We begin with a nanobody of 115 residues, modelled against a Trm112p-domain-containing protein from Agaricomycetes. All the structures and binding effects that follow come from computation, and none from measurement.

Target sequence: MVRLITHNILACHAKGCTSNNFPLQFQDVSIELREAEFNADFLRGFLPRLEWPALVGAARQLGDTSLPEEQPEMIDDEFLQKLHHVLLEIHVEEGAMVCPNCKHVYPISNGIPNMLLAEHEIG

Starting nanobody: QVQLVESGGGLVQAGGSLRLSCAASGFTLSFADTYWYRQAPGKEREWVAAIFFPDYGTEYADSVKGRFTISRDNAKNTVYLQMNSLKPEDTAVYYCYVLYSRGYWGQGTQVTVSA

Backbone model:
């Protein structure tokens, strides 16, 4: 299922698409909120791996404005609860992700992204 | 360099079982979403199963639900597909697909289910 933790690591992989290929842009998506188990230690450890501007932008595309525009230097429990919700509890069930560079469309159905490429599109 | 190597395919009679492996080198599967796809002759690749970072929740295509189980062994950096109650329509090349920074495909392993 597509969650923002997944989206934050996805780039376009079409042949020849090597710049401005991240983050993928949501198009015509539907979401579902599902609770996930909170784990503060995981979130603290994973935070340095996040592409923060992409996460905030994606969250806003999905209607969530709770994260600060810049990654905070001081990490408290209130911030971690917001991060948990945005990263793991918003599920994109239907729609598409579109490369901002080459416009290749990666459909999402039943929460699963179709990341297949035709053979001539594989780099 | 990233490599994905599938193994465990073969010939099996209908009703039988196989366990496929997708072993990774060059990166850690524990931080990735991993998918199994399959491609029957003359058909497009279709999604079969997924296991998701970080909570390792699983999802299955309707055609395999209850028969196939995806799992992960972090110590071996390997994802498995346990396929039970195999049917002739499960005959395909099975591919491992990993989303980590970008998408990576394995070379595939053949599964053939005889009537």
């Amino acid at each position: 299922m597509v969650r923002l933790i997944t989206h934050n690591i996805l780039a376009c992989h079409a042949k020849g698409c090597t710049s401005n290929n991240f983050p993928l842009q949501f198009q015509d998506v539907s979401i579902e909120l599902r609770e996930a188990e909170f784990n503060a230690d995981f979130l603290r450890g994973f935070l340095p791996r996040l592409e923060w501007p992409a996460l905030v932008g994606a969250a806003r595309q999905l209607g969530d404005t709770s994260l600060p525009e810049e990654q905070p230097e001081m990490i408290d429990d209130e911030f971690l609860q917001k991060l948990h919700h945005v990263l793991l509890e918003i599920h994109v069930e239907e729609g598409a992700m579109v490369c901002p560079n080459c416009k290749h469309v990666y459909p999402i159905s039943n929460g699963i992204p179709n990341m297949l490429l035709a053979e001539h599109e594989i780099g | 360099q990233v490599q994905l190597v599938e193994s465990g395919g073969g010939l099996v009679q209908a009703g039988g079982s196989l366990r496929l492996s997708c072993a990774a080198s060059g990166f850690t599967l524990s931080f990735a979403d991993t998918y199994w796809y399959r491609q029957a002759p003359g058909k497009e690749r279709e999604w079969v199963a997924a296991i998701f970072f970080p909570d390792y929740g699983t999802e299955y295509a309707d055609s395999v639900k209850g028969r196939f189980t995806i799992s992960r062994d972090n110590a071996k950096n390997t994802v498995y597909l346990q396929m039970n109650s195999l049917k002739p329509e499960d005959t395909a090349v099975y591919y491992c697909y990993v989303l980590y920074s970008r998408g990576y495909w394995g070379q595939g392993t053949q599964v053939t289910v005889s009537a």

Numbering runs sequentially along each chain, rather than by an antibody scheme. The nanobody's CDR2 sets F53 and P54 against a hydrophobic patch around the target's I5 and F42, while D55 forms a salt bridge with target R3. In CDR1, F31 leans on target R49 and D33 hydrogen-bonds to target T6. CDR3 rests L99 on the target's L10 and M115, and S101 pairs backbones with target I9. Framework residues, including Y37, W47 and W105, cover the target's stretch from I112 to L116.

## Mutant 1: L99D

L99D scores far below the starting design. The leucine lies against the target's L10 and M115, and with aspartate there the complex has no reliable pose. In this setting, exchanging a greasy contact for a charge seems to be more than the interface can absorb.

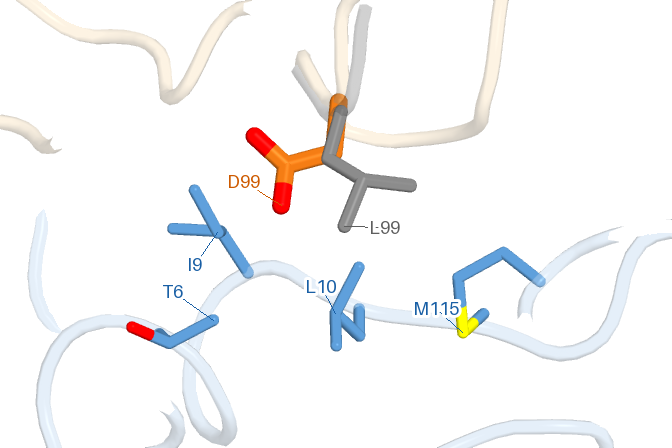
L99D beside target T6, I9, L10 and M115, with the old side chain in gray, the new one in orange and target residues in blue. Only one of the repeated predictions is pictured each time, with dashes for its possible hydrogen bonds; only those that persist from model to model count as bonds in the text.

## Mutant 2: F53G and L99I

Together, F53G and L99I are predicted to diminish binding, and the starting design stays. Glycine removes the ring that covers target I5, F42 and F46, while isoleucine reshapes the side chain facing target L10 and M115. The model finds no convincing placement, and either edit could be responsible.

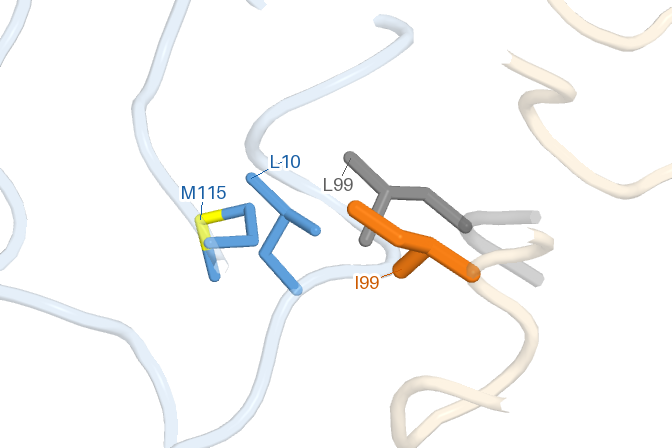
L99I with the target's L10 and M115.

## Mutant 3: F53M, P54G and G103P

The combination of F53M, P54G and G103P scores above the start and becomes the best design so far. Flexible M53 keeps the hydrophobic contacts with target I5, F42 and F46, though the backbone hydrogen bond to target R3 goes. G54 gives up most of proline's contact, and P103 settles onto target H13, which glycine only grazed.

Meanwhile, the nanobody's F31 spreads onto target F42, G45 and F46. Smaller CDR2 residues may make room for that ring, but we cannot credit any single edit.

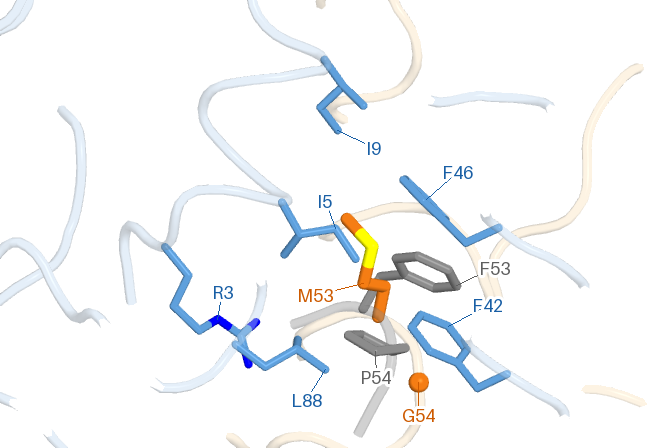
F53M and P54G among target R3, I5, I9, F42, F46 and L88.

## Mutant 4: Y100D

Y100D is predicted to boost binding, so we carry it forward. The tyrosine only brushes target I9 and R49, the aspartate only brushes I9, and the nanobody's Y97 loses touch with target M115. These contacts do not explain the gain, although a negative charge near R49 might help.

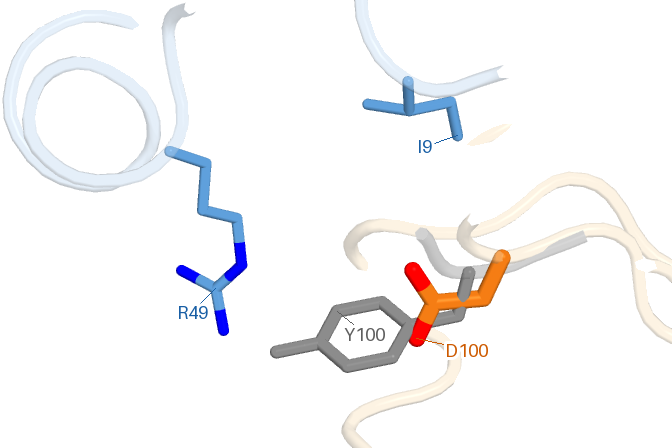
Y100D near the target's I9 and R49.

## Mutant 5: S30I, F31E and L99M

With S30I, F31E and L99M, the mutant scores below the best design so far. Position 30 still skims target F42, and M99 keeps leucine's partners. Both E31 and D100 form salt bridges with target R49, but the ring's cover over target F42, G45 and F46 disappears, as do the backbone bonds from S101 to target I9 and A11. The new charge pairs apparently cannot repay those losses.

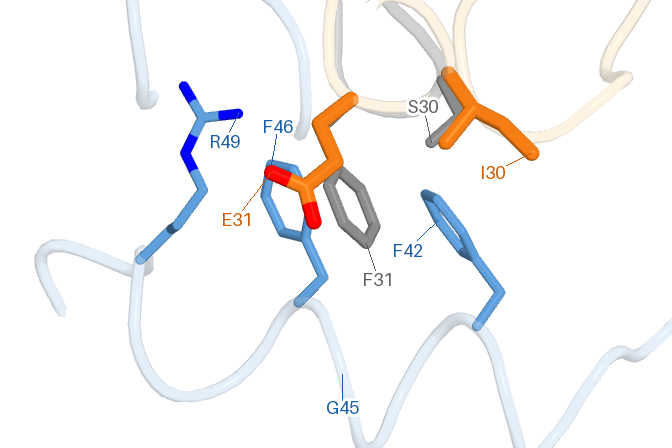
F31E and S30I alongside target F42, G45, F46 and R49.

## Mutant 6: L99D

Made on the best design so far, L99D scores above it and is kept. Aspartate still touches target L10 but lets go of M115, and S101 loses its backbone bond to target A11, so the contacts offer no clear reason.

This same edit was very costly in the starting design. Perhaps the intervening edits anchor the nanobody well enough to accept a charge here. An edit's value depends on the sequence around it.

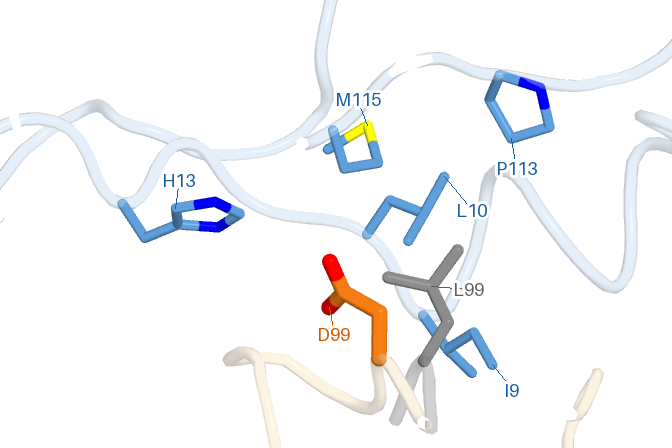
L99D with target I9, L10, H13, P113 and M115.

## Mutant 7: M53E and E59I

M53E with E59I is predicted to diminish binding sharply, leaving no trustworthy pose. Before the edits, M53 sits on target I5, F42 and F46, and E59 on target I112. Burying glutamate in that hydrophobic patch is a plausible cause, though the two edits are not separated.

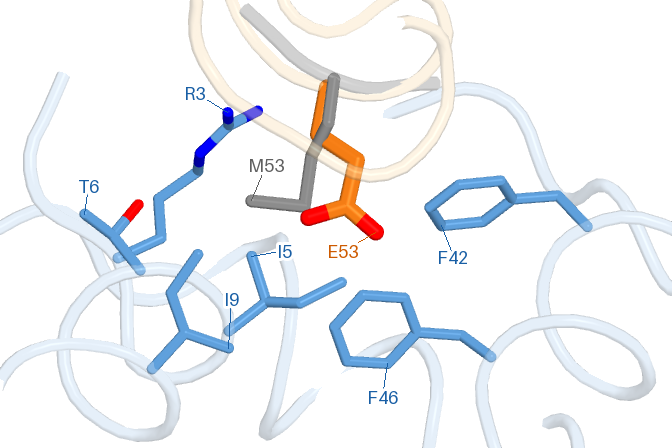
M53E, laid onto the earlier design's pose, among target R3, I5, T6, I9, F42 and F46.

## Mutant 8: P103F

On its own, P103F scores far below the best design so far. Phenylalanine meets target H13 just as proline does, and the nanobody's Y97 even regains target M115. The contacts leave the drop unexplained, but proline's compact, rigid ring may suit the shape of CDR3 better.

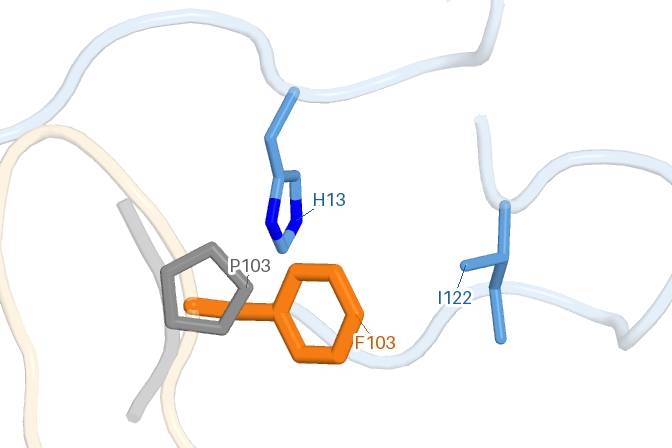
P103F beside the target's H13 and I122.

## Mutant 9: M53G and P103G

Pairing M53G with P103G is predicted to diminish binding greatly. The side chains that meet the target's I5, F42 and F46 patch and its H13 are both removed, and no dependable pose remains. Lost packing and looser loops could each contribute.

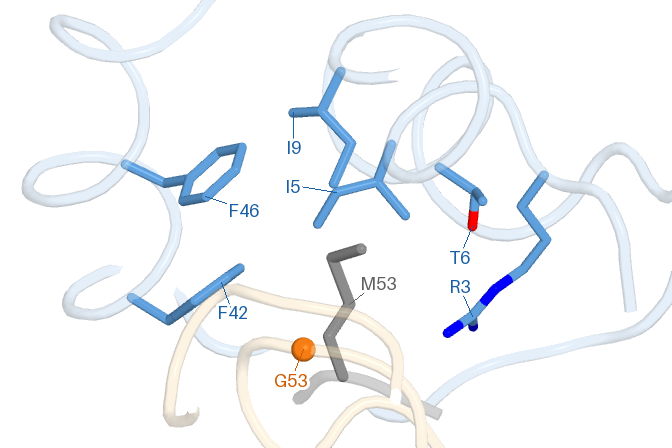
M53G with target R3, I5, T6, I9, F42 and F46.

## Mutant 10: D55G and S101R

D55G and S101R together score above the best design so far, and both go forward. By now D55 has no stable target contact, and glycine makes none either. R101 keeps serine's backbone pairing with target I9, lies along that residue and hydrogen-bonds to the backbones of target N8 and R49. Arginine's reach is an attractive explanation, but the glycine may matter too.

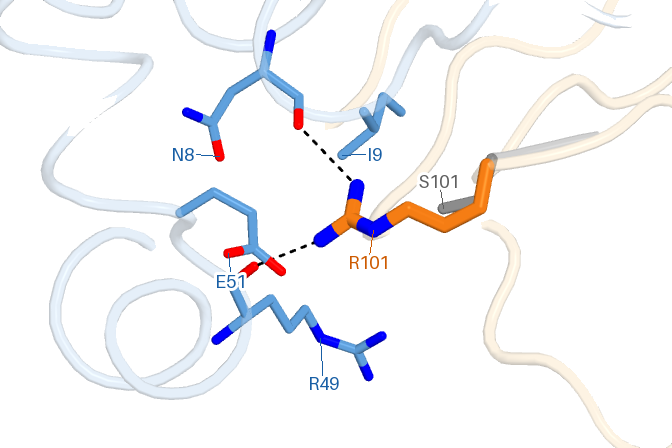
S101R with the target's N8, I9, R49 and E51.

## Mutant 11: S30F, G54I and R101F

For S30F, G54I and R101F, the mutant scores far below the best design so far. F30 and I54 both press on target F42. F101 keeps the backbone pairing but trades arginine's other hydrogen bonds for packing against target N8, I9, F22 and E51.

Elsewhere, the nanobody's F52 loses target I112, and its Y56 loses a backbone bond to target R3 and contact with E37. Added bulk around F42 may be displacing CDR2.

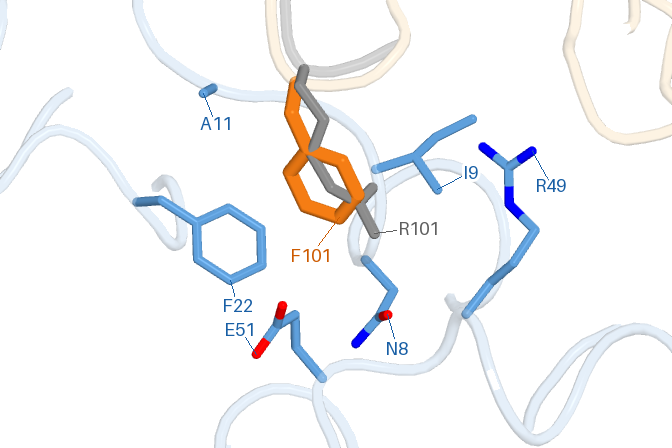
R101F among target N8, I9, A11, F22, R49 and E51.

## Mutant 12: F52V

F52V scores about level with the best design so far, which we retain. Phenylalanine touches target M1, R3 and I112, whereas valine reaches only M1. The ring's extra contacts therefore seem to contribute little.

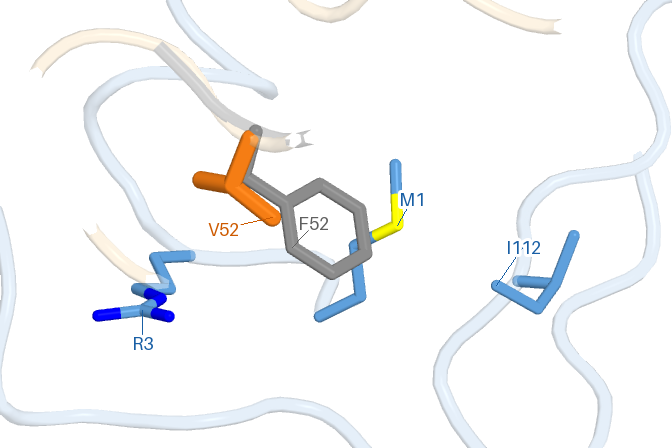
F52V next to target M1, R3 and I112.

## Mutant 13: S30T, F31Y and F52Y

Combining S30T, F31Y and F52Y is predicted to diminish binding. T30 remains marginal, and Y31 keeps phenylalanine's partners. Y52 hydrogen-bonds to the backbone of target M1 but leaves I112. The nanobody's D33 gains a salt bridge with target R3, while Y56 loses its backbone bond there. That rearrangement, or a hydroxyl near the hydrophobic patch, could account for the decline.

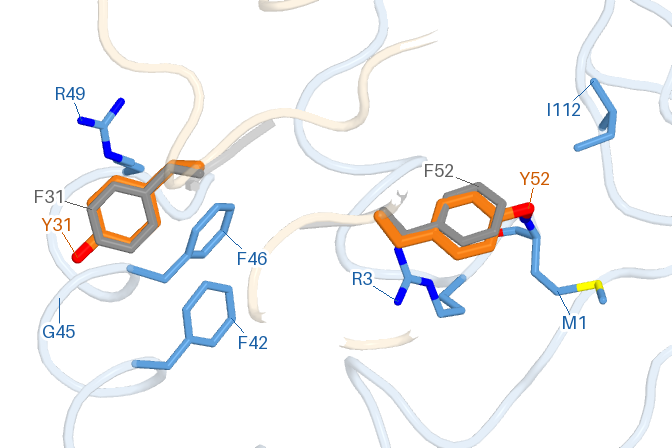
F31Y and F52Y with target M1, R3, F42, G45, F46, R49 and I112.

## Mutant 14: R101L

R101L leaves predicted binding essentially unchanged, and arginine stays. Leucine cannot make the side-chain hydrogen bonds to target N8 and R49, but it preserves the backbone pairing with I9 and nestles against I9 and F22. Those hydrogen bonds thus look replaceable by nonpolar contact.

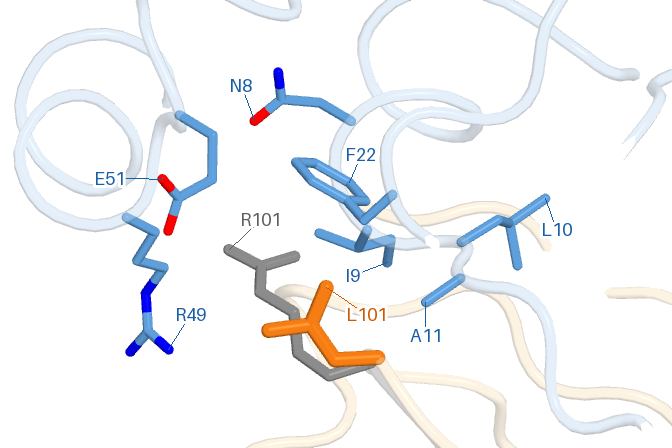
R101L among target N8, I9, L10, A11, F22, R49 and E51.

## Mutant 15: F31S, M53A and P103T

The mutant carrying F31S, M53A and P103T scores far below the best design so far and has no credible pose. Both large side chains over target F42 and F46 shrink, and the proline at target H13 is replaced. Probably too little hydrophobic contact survives.

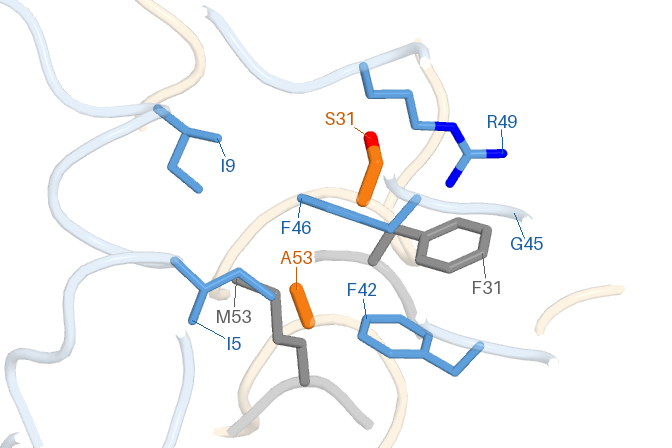
F31S and M53A facing target I5, I9, F42, G45, F46 and R49.

## Mutant 16: F31Y, E59D and R101N

Predicted binding is diminished by F31Y, E59D and R101N together. Y31 again keeps the ring's contacts. The shorter D59 hardly reaches target M1 and I112, and N101 retains only the backbone pairing with target I9. Shorter side chains may be the cost, although tyrosine at 31 has now appeared twice in lower-scoring mutants.

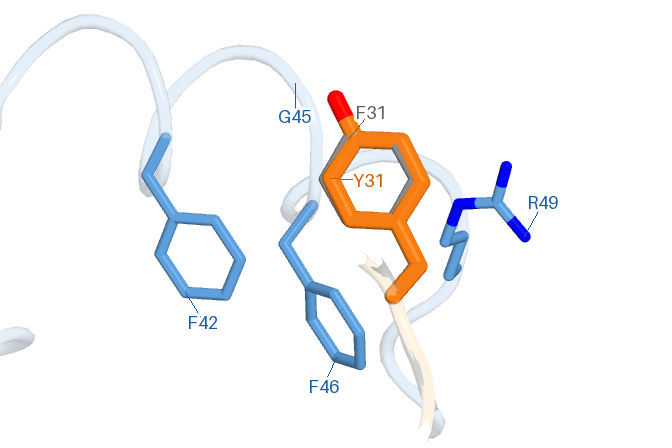
F31Y against target F42, G45, F46 and R49.

## Mutant 17: F31G and Y56R

F31G with Y56R scores far below the best design so far. G31 keeps only a backbone bond to target R49. Y56 lies across target A36, E37, F42 and L88, with hydrogen bonds to R3 and E37, whereas arginine scarcely meets E37. M53 gains contacts with target R3 and I9, and D100 pairs with target R49, but these apparently cannot replace the aromatic rings.

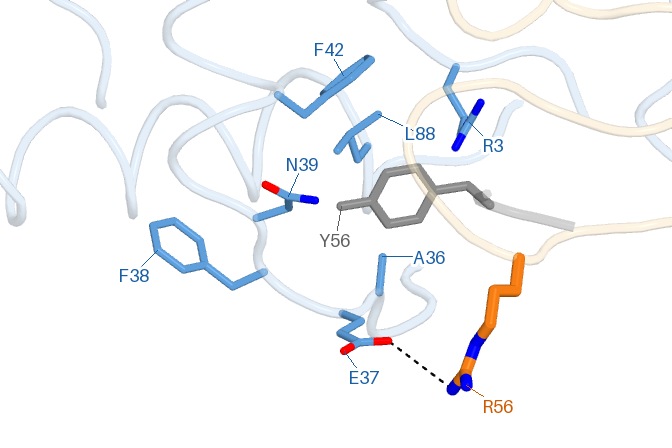
Y56R with target R3, A36, E37, F38, N39, F42 and L88.

## Mutant 18: M53L and D99L

Introducing M53L and D99L is predicted to diminish binding substantially. Branched L53 touches target I5 and F42 but misses F46. L99 regains target M115, Y97 bonds to that residue's backbone, and R101 pairs with target A11. However, D33 loses its hydrogen bond to target T6, and Y56 slips off target E37. The result fits a preference for both methionine and aspartate in this background, without separating them.

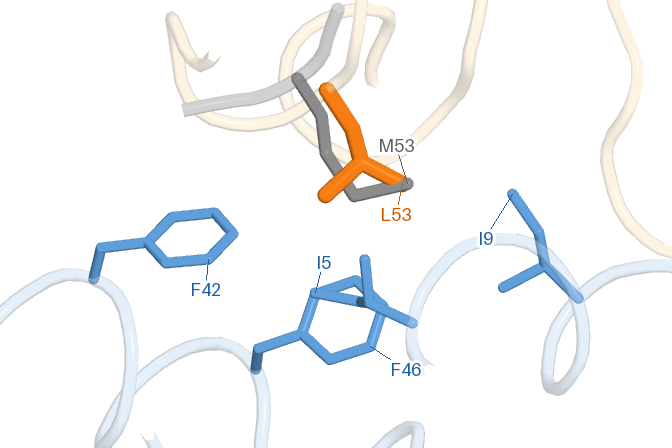
M53L beside target I5, I9, F42 and F46.

## The design and its target

The best design overall is mutant 10, carrying F53M, P54G, D55G, L99D, Y100D, S101R and G103P. It scores far above the start, with a confidently predicted interface.

Final nanobody: QVQLVESGGGLVQAGGSLRLSCAASGFTLSFADTYWYRQAPGKEREWVAAIFMGGYGTEYADSVKGRFTISRDNAKNTVYLQMNSLKPEDTAVYYCYVDDRRPYWGQGTQVTVSA

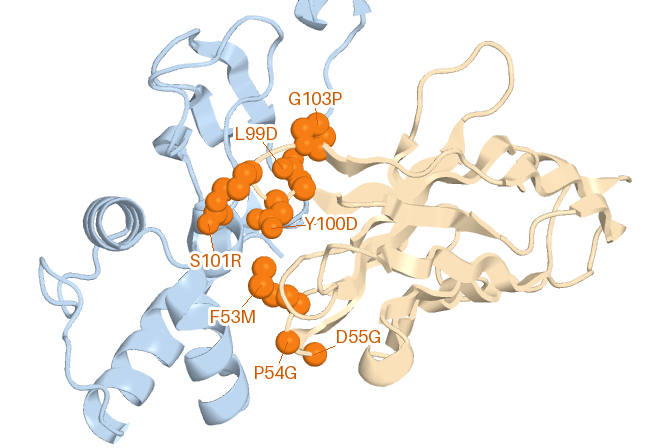
The whole final complex, with the target in pale blue, the nanobody in pale orange and side chains that differ from the start as orange spheres.

The predictions favor hydrophobic cover around the target's I5, F42, F46 and L88, supplied by the nanobody's F31, M53 and Y56, with glycine at 54 apparently leaving room. Mutants that strip or charge these side chains, or crowd F42, all score lower, though always with several edits at once.

In CDR3, they favor backbone pairing with target I9 from position 101, where arginine and leucine serve about equally, and proline rather than phenylalanine against target H13. Aspartate is favored at 100, and at 99 only in the already edited background. Around this core, D33 bonds to target T6 and the framework covers target I112 and L116, while position 52 tolerates a smaller hydrophobic residue. Above all, the predictions argue against giving up the hydrophobic cover in exchange for new salt bridges.